Interviewer: The target is a cyclic nucleotide-binding domain-containing protein from Muribaculaceae: MAQFNLYDSLIDLSMIKSYCREKGSLCLYAKEEHFVQQGEVGKYLGVVESGYFKYQVITSSGKEAVVGFAFEGEIVVDFYNSYNRCPSEITIKAGSASSVSQIRISEARELINTTFDGNLSSLNGILFNEIYVRYLELYRKTPTERYIDLINQYPQIFDIVSLRDIASYLLITPVYLSRIRKIIAINTGE

The starting antibody Fv, with heavy (HC) and light (LC) chains each numbered sequentially, is: VH: QVQLVQSGAEVKKPGASVKVSCKGSGYDFKYKTVHWVRQAPGQRLEWIGEIFPAIRETKYNQKFKGRVTLTVDISASTAYMELSSLRSEDTAVYYCARYGRNRPSGLAIWGQGTLVTVSS VL: DVVMTQSPLSLPVTPGEPASISCRSSQSVQNSSGINYLNWYLQKPGQSPQLLIYGASNRHSGVPDRFSGSGSGTDFTLKISRVEAEDVGVYYCMQDFHDPDTFGQGTKVEIK

Computed backbone of the complex, before any changes:
């Protein structure tokens, strides 16, 4: 299955996902229901079993901007802040009716410490590099190039996520995204 | 094909111990909890405990506290249930089982059962 | 421990007729999301238990659609729309929400 989050292929998360599935609780989320609300300390880590979650920030104008996603089979968590018992800098909420096999963050913390022998530098390096690469690409790639990267990495996103939220993630307007998609479809002979 | 295959029947005297094995195949053994369930003649099924092999995390039914020990040999894909200080009421068929995919998914895969007979 | 109470304990049936088995738990087996941790098993004579229904109402793979489960919280029902000769055996409900996991007494279904 294609993975949206590249760290999922670089870090062996099998232990944590299996523990969630075997020992955790299956929790249901209605569309727009919060997994984590900005300003609150995250309580859970989970594996998305159905649906998907979107990661959002509140802009200076008070509007919501999409900064990431977690799809089926991926971990959902604000890891940095929840692990460190800090208030979340983001909101995570269900983009559609969703289900999560989840454990308390305290259990997750112990599993992660055991898995890495208390040495998190490799884990943190991989997570940082994913964010760093995405940050740099905002400066050095056009919106069309970022769109092409997205459909090559996770083509099913347009069957799952609204055009508005995908455009927000790409830092462009929905109208501009529609135009890019039309141009690409013409060039591929569709 | 996912399978659980158990060791053969045992006859024991009161006060002895028994160790039943359960070999899993067709899946990644270390990431699926192995449950143990018994059934005395004419009685209902009774949950004994479970072990999550990857970290050897156990949970026991308090009814059996101090008498049951669950272990695994991951390299052999085998779980073990040892019951000590046997009594005649421990005569039962002992099963291993596992969940299908996620909780809740029920115990979808069962071993064939191991008859343990305790008699003087 | 959560007590699981089945009714009836013995159920003689005529082939082709419907059957219904009740299971009541002494405590709710429903989580905060409304998921019911209630499973149904069939143990045919001389065999290991086999899973029929999980999560109160979901048929396990390969289970005929004449089997259906319903209910929530503390009251659950297994229905067989048309009993066949191969359906004889003892049916158990089980909860796996509270520790320890517990089973009902069993309902023996047999052809009369």
């Amino acid at each position: 299955m294609a993975q949206f989050n590249l760290y999922d292929s670089l870090i062996d998360l099998s232990m944590i996902k299996s523990y969630c599935r075997e020992k955790g609780s299956l929790c249901l989320y209605a569309k727009e229901e919060h997994f984590v609300q900005q300003g609150e300390v995250g309580k859970y880590l989970g594996v998305v079993e159905s649906g998907y979650f979107k990661y959002q920030v509140i802009t200076s104008s008070g509007k919501e901007a999409v900064v990431g996603f977690a799809f089926e089979g991926e971990i959902v968590v604000d890891f940095y802040n929840s692990y460190n018992r800090c208030p979340s800098e983001i909101t995570i909420k269900a983009g559609s009716a969703s289900s999560v096999s989840q454990i308390r963050i305290s259990e997750a913390r112990e599993l992660i410490n055991t898995t890495f022998d208390g040495n998190l530098s490799s884990l943190n390096g991989i997570l940082f590099n994913e964010i760093y690469v995405r940050y740099l690409e905002l400066y050095r790639k056009t919106p069309t190039e970022r769109y092409i990267d997205l459909i090559n990495q996770y083509p099913q996103i347009f069957d799952i996520v609204s055009l508005r939220d995908i455009a927000s993630y790409l830092l462009i307007t929905p109208v501009y995204l529609s135009r890019i998609r039309k141009i690409i479809a013409i060039n591929t002979g569709e | 094909q996912v399978q659980l295959v158990q060791s053969g029947a045992e006859v024991k005297k009161p006060g002895a111990s028994v160790k039943v094995s359960c070999k899993g195949s067709g899946y990644d053994f270390k990431y699926k909890t192995v449950h143990w369930v018994r059934q005395a003649p004419g009685q209902r099924l009774e949950w004994i405990g479970e072990i999550f092999p990857a970290i050897r995390e156990t949970k026991y039914n308090q009814k059996f506290k101090g008498r049951v020990t669950l272990t695994v040999d991951i390299s052999a894909s085998t779980a073990y249930m040892e019951l000590s200080s046997l009594r005649s009421e421990d005569t039962a068929v002992y099963y291993c089982a596992r969940y299908g995919r996620n909780r809740p998914s029920g115990l979808a895969i069962w071993g064939q059962g191991t008859l343990v007979t305790v008699s003087s | 421990d959560v007590v699981m109470t089945q009714s009836p304990l013995s159920l003689p049936v005529t082939p082709g007729e419907p059957a219904s088995i009740s299971c009541r738990s002494s405590q709710s087996v429903q989580n905060s999301s409304g998921i019911n941790y209630l499973n149904w098993y069939l143990q045919k004579p001389g065999q290991s238990p086999q899973l029929l229904i999980y999560g109160a109402s979901n048929r396990h793979s390969g289970v005929p659609d004449r089997f259906s489960g319903s209910g929530s919280g503390t009251d659950f029902t297994l229905k067989i729309s048309r009993v066949e000769a191969e359906d004889v055996g003892v049916y158990y409900c089980m909860q796996d929400f509270h520790d320890p996991d517990t089973f009902g007494q069993g309902t023996k279904v047999e052809i009369k």

Designer: All structures and binding outcomes here are computed predictions, not laboratory measurements.

Interviewer: True or false: LC Ser33Asn strengthens binding.

Designer: False; predicted binding gets far weaker. This CDR-L1 serine rests against target Cys27 and Leu28 and hydrogen-bonds to the Leu28 backbone. With asparagine, no reliable binding arrangement emerges, perhaps because the larger side chain cannot fit so close to the strand.

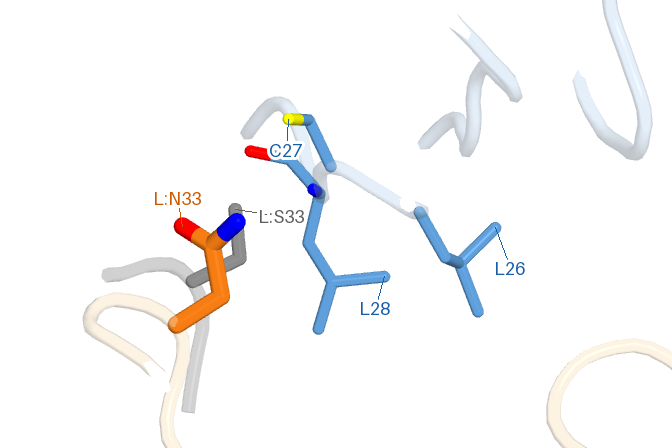
LC Ser33Asn, with the old side chain gray, the new one orange, and target Leu26, Cys27 and Leu28 blue. Dashes in these pictures mark polar contacts in a single prediction; the description keeps to bonds found in a majority of the models.

Interviewer: Does HC Glu50Trp bind more tightly than the incumbent, the best design so far?

Designer: No, far less tightly in the prediction. Glu50, in CDR-H2, forms a salt bridge with target Lys23. Tryptophan removes the charge and adds bulk, and the antibody's placement becomes uncertain.

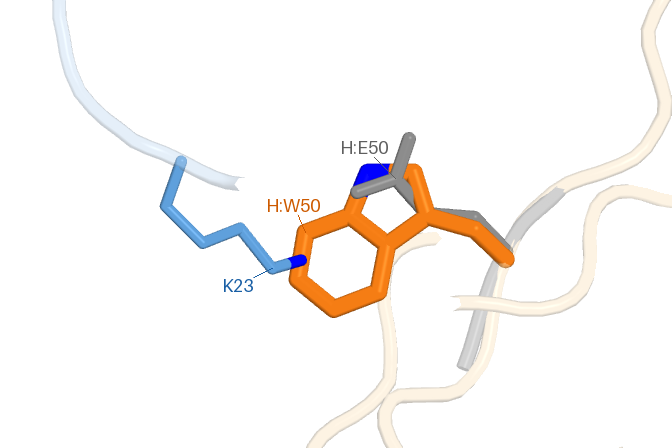
HC Glu50Trp, overlaid on the incumbent's pose, with target Lys23.

Interviewer: Say whether HC Phe52Met raises binding.

Designer: It doesn't; it lowers predicted binding sharply. The CDR-H2 ring lies across Ser18, Tyr19, Glu22 and Lys23 on a target helix. Methionine gives no dependable complex, suggesting that a flexible hydrophobic chain cannot replace that broad, flat face.

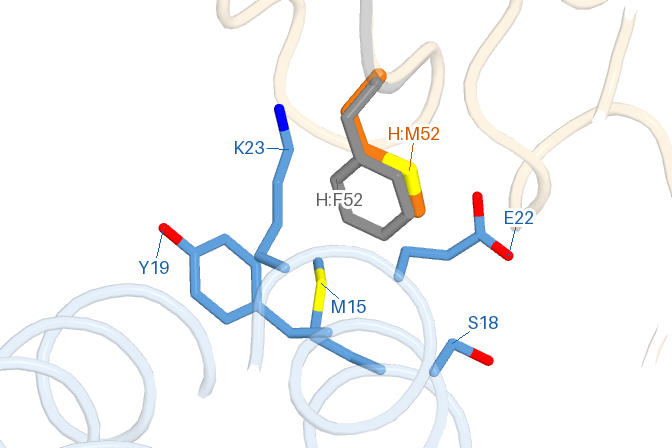
HC Phe52Met, overlaid on the incumbent's pose, with target Met15, Ser18, Tyr19, Glu22 and Lys23.

Interviewer: Claim: HC Glu50Gln and the incumbent bind about equally. True or false?

Designer: False; the variant is predicted to bind far worse, with no trustworthy pose. Glutamine keeps roughly glutamate's shape but cannot form the salt bridge to target Lys23. Taken with tryptophan, this points to the negative charge as what matters.

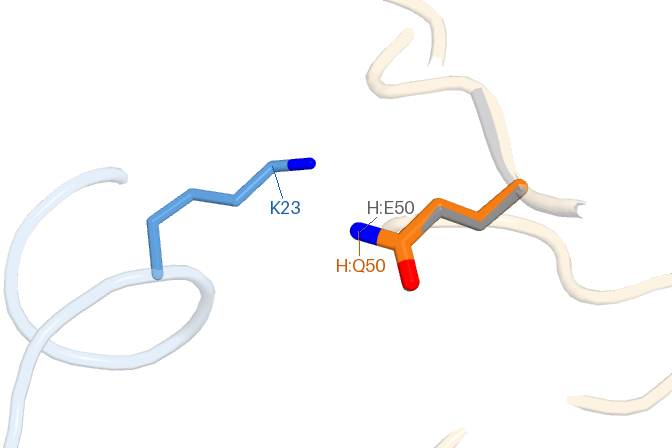
HC Glu50Gln, overlaid on the incumbent's pose, with target Lys23.

Interviewer: Might HC Arg103Gln be expected to bind more poorly?

Designer: Yes, much poorer binding is expected. This CDR-H3 arginine hydrogen-bonds to the backbone of Gly24 in a target loop. The variant cannot be placed with confidence. Glutamine can also donate hydrogen bonds, so arginine's reach or charge may be needed.

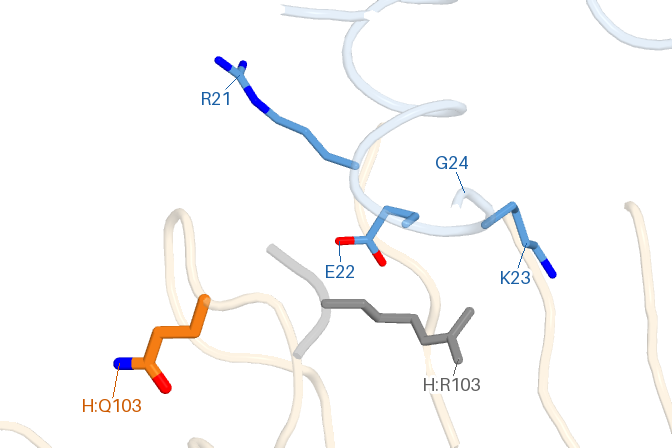
HC Arg103Gln, overlaid on the incumbent's pose, with target Arg21 through Gly24.

Interviewer: Can I order LC Asn31Asp without worrying about losing binding?

Designer: No, predicted binding drops steeply. Asn31, in CDR-L1, hydrogen-bonds to the backbone of target Leu26, whereas the variant has no convincing pose. Aspartate's side chain cannot donate a hydrogen bond, and its charge probably sits badly near a backbone carbonyl. The starting design remains the incumbent.

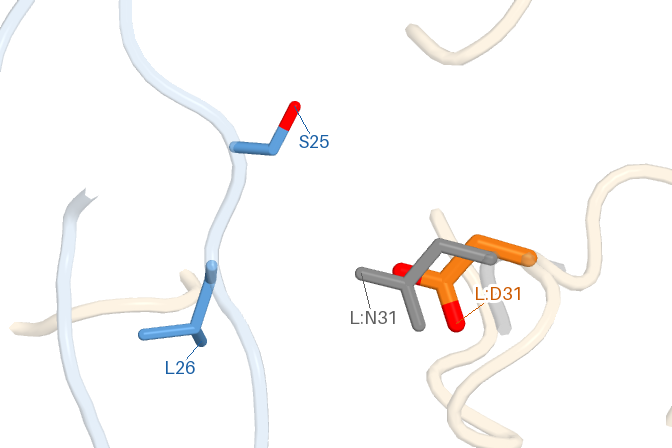
LC Asn31Asp with target Ser25 and Leu26.

Interviewer: True or false: LC Ile35Val strengthens binding.

Designer: True, predicted binding improves, and this variant becomes the incumbent. Either side chain at this CDR-L1 position touches target Leu26 and Leu28, so the contacts don't explain the gain. Valine, shorter by a carbon, may fit that hydrophobic patch more comfortably.

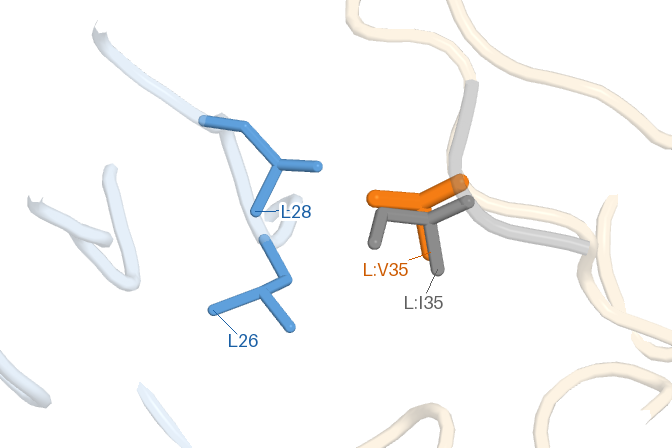
LC Ile35Val with target Leu26 and Leu28.

Interviewer: On that background, does LC Asn31Asp bind more tightly than the incumbent?

Designer: No, it is again predicted to bind far less tightly. Asparagine still bonds to the target's Leu26 backbone, and aspartate again leaves the pose in doubt. The nearby valine doesn't seem to relax the need for a neutral donor.

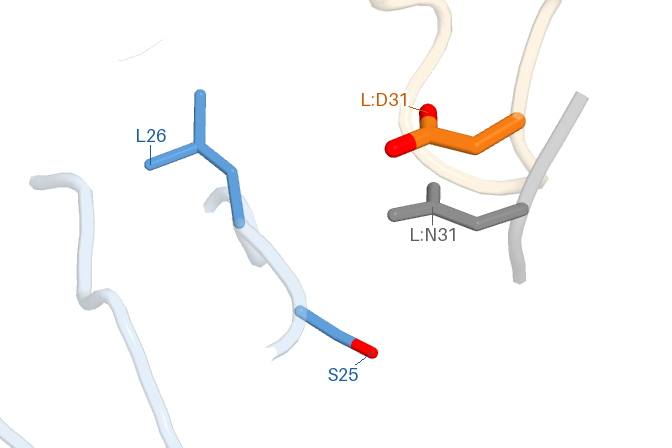
LC Asn31Asp beside target Ser25 and Leu26.

Interviewer: Say whether HC Glu57Tyr raises binding.

Designer: It doesn't; computed binding falls a long way. This CDR-H2 glutamate leans on target Tyr19, hydrogen-bonds to it, and forms a salt bridge with target Lys23. Tyrosine yields no reliable complex, and either the lost charge or the added bulk could be responsible.

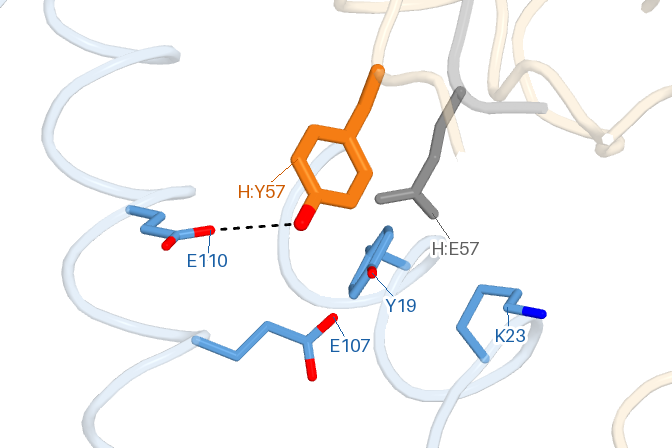
HC Glu57Tyr with target Tyr19, Lys23, Glu107 and Glu110.

Interviewer: Claim: HC Thr33Asn and the incumbent bind about equally. True or false?

Designer: False; modelled binding is far worse. Thr33, in CDR-H1, hydrogen-bonds to target Glu22 through both backbone and side chain. Asparagine keeps those bonds and adds packing against target Glu22 and Lys23, so the contacts leave the loss unexplained. Touching more of the target need not help.

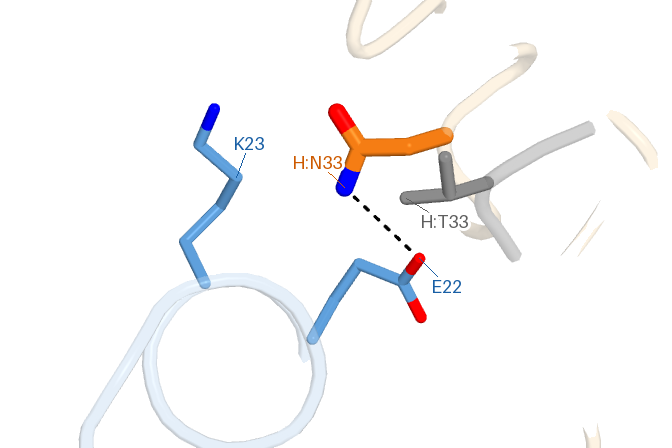
HC Thr33Asn with target Glu22 and Lys23.

Interviewer: Might LC Asp99Ser be expected to bind more poorly?

Designer: No; it is expected to bind better, and the edit joins LC Val35 in the incumbent. Neither residue at this CDR-L3 position touches the target consistently, so the effect is presumably indirect, perhaps through loop shape or the removal of a negative charge.

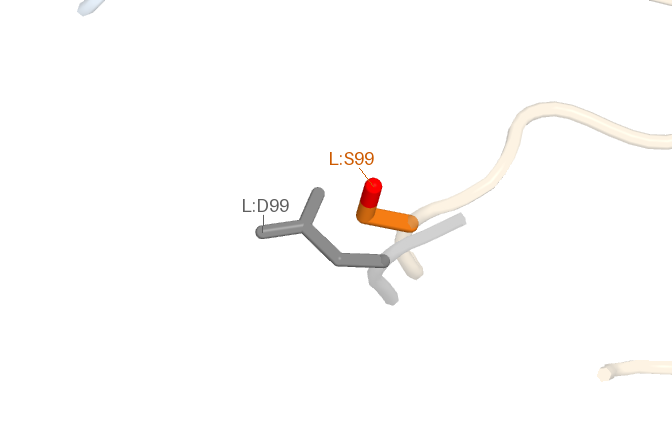
LC Asp99Ser, with no target residue near enough to be drawn.

Interviewer: Can I order HC Pro104Ala without worrying about losing binding?

Designer: Yes, binding is predicted to improve, and this edit is carried forward too. Alanine, like proline, sits against target Leu26, but contacts shift elsewhere in CDR-H3. HC Arg101 trades its backbone hydrogen bond to target Arg21 for a salt bridge with target Glu49 and a hydrogen bond to that residue's backbone. The HC Arg103 side chain also releases the target's Arg21 backbone.

Beyond that loop, HC Phe52 regains a contact with target Lys23 that the previous incumbent lacks, and HC Lys32 is no longer near the like charge of target Arg21. Removing proline's rigid ring may let the interface settle better.

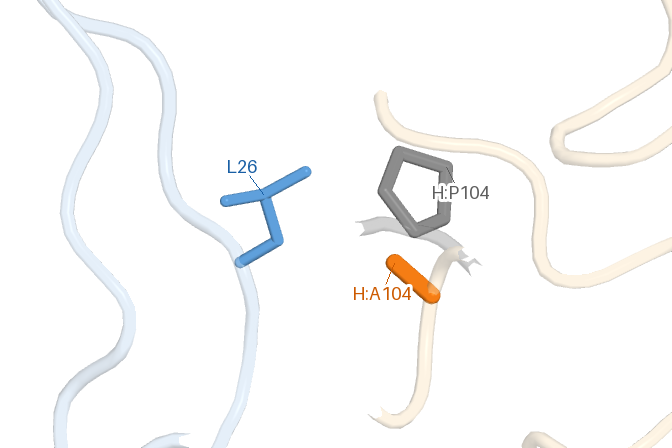
HC Pro104Ala with target Leu26.

Interviewer: True or false: HC Arg101Tyr strengthens binding.

Designer: False; predicted binding is essentially unchanged, so the incumbent stays. Arginine forms salt bridges with target Glu49 and Glu72, whereas tyrosine packs against and hydrogen-bonds to target Arg21 and Glu49. HC Thr33 gains packing with target Glu22, as does LC Ser33 with target Leu28, while HC Phe52 loses target Lys23 and HC Asn102 loses its bond to target Glu49. The exchanges in this step appear to cancel.

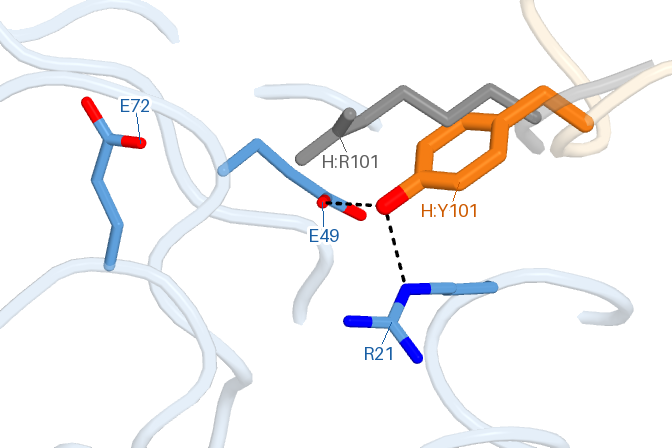
HC Arg101Tyr with target Arg21, Glu49 and Glu72.

Interviewer: Does LC Tyr37Met bind more tightly than the incumbent?

Designer: No, about as tightly by prediction, and it isn't kept. The CDR-L1 tyrosine hydrogen-bonds to the backbone of target Leu26, while methionine makes no lasting contact. That bond seems dispensable.

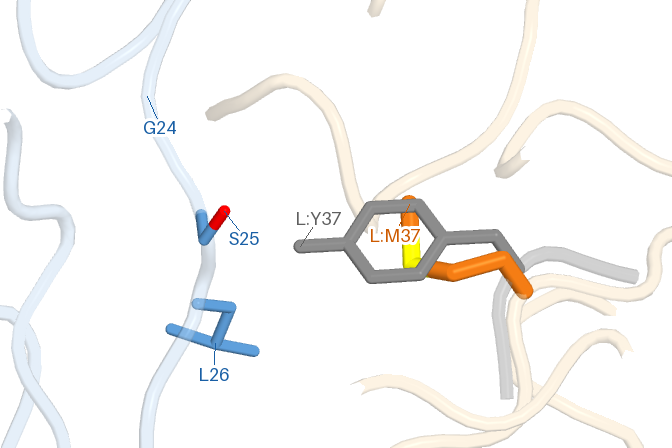
LC Tyr37Met with target Gly24, Ser25 and Leu26.

Interviewer: Say whether LC Tyr37Leu raises binding.

Designer: It doesn't; computed binding is flat, and tyrosine stays. Leucine likewise gives up the bond to target Leu26, and HC Arg103 loses its bond to target Gly24. That suggests the Gly24 bond alone doesn't account for the large drop with HC Arg103Gln.

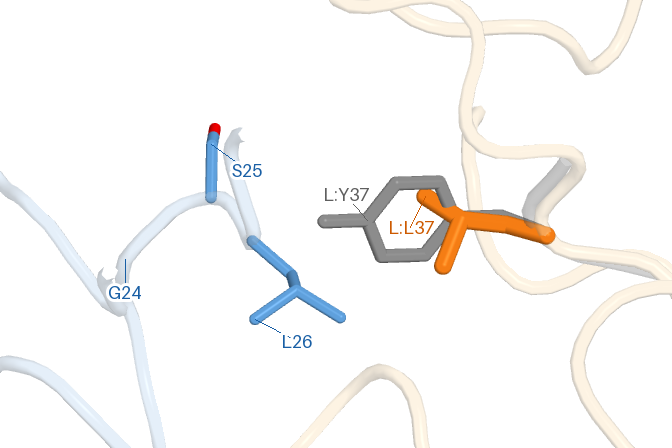
LC Tyr37Leu with target Gly24, Ser25 and Leu26.

Interviewer: Claim: HC Arg101His and the incumbent bind about equally. True or false?

Designer: True, about equally as modelled, so arginine stays. Histidine gives up the salt bridges to target Glu49 and Glu72, but hydrogen-bonds to Glu49 and rests against target Arg21. As with tyrosine, other contacts seem able to stand in for the charge pairing.

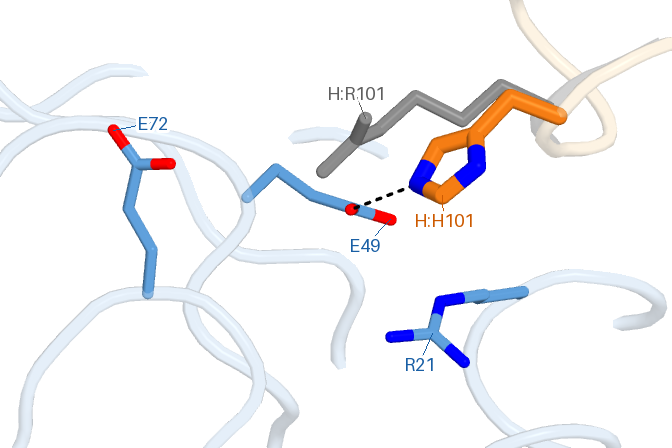
HC Arg101His with target Arg21, Glu49 and Glu72.

Interviewer: Which design ranks highest overall?

Designer: The one carrying LC Ile35Val, LC Asp99Ser and HC Pro104Ala. It is predicted to bind far better than the start, with a confidently modelled interface: VH: QVQLVQSGAEVKKPGASVKVSCKGSGYDFKYKTVHWVRQAPGQRLEWIGEIFPAIRETKYNQKFKGRVTLTVDISASTAYMELSSLRSEDTAVYYCARYGRNRASGLAIWGQGTLVTVSS VL: DVVMTQSPLSLPVTPGEPASISCRSSQSVQNSSGVNYLNWYLQKPGQSPQLLIYGASNRHSGVPDRFSGSGSGTDFTLKISRVEAEDVGVYYCMQDFHSPDTFGQGTKVEIK

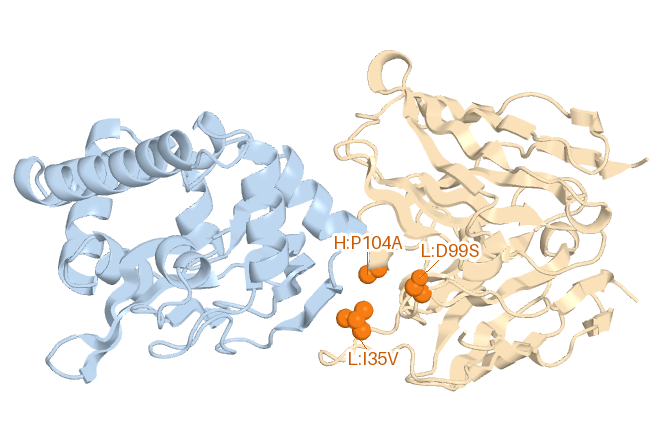
The whole final complex, with the target pale blue, the binder pale orange and side chains that differ from the start as orange spheres.

Interviewer: What does this target want from a binder?

Designer: Along the target helix, the predictions favor glutamates at HC 50 and 57 facing target Lys23, an aromatic ring at HC 52, and threonine at HC 33 against target Glu22. Along the target strand from Leu26 to Leu28, they favor a neutral donor at LC 31, a small serine at LC 33 and a compact valine at LC 35. They also prefer arginine at HC 103, alanine over proline at HC 104, and serine over aspartate at LC 99. HC 101 and LC 37 tolerate the alternatives tried.

They argue against neutralizing the partners of target Lys23, giving up the HC 52 ring, putting an acid at LC 31, or enlarging position 33 of either chain to asparagine.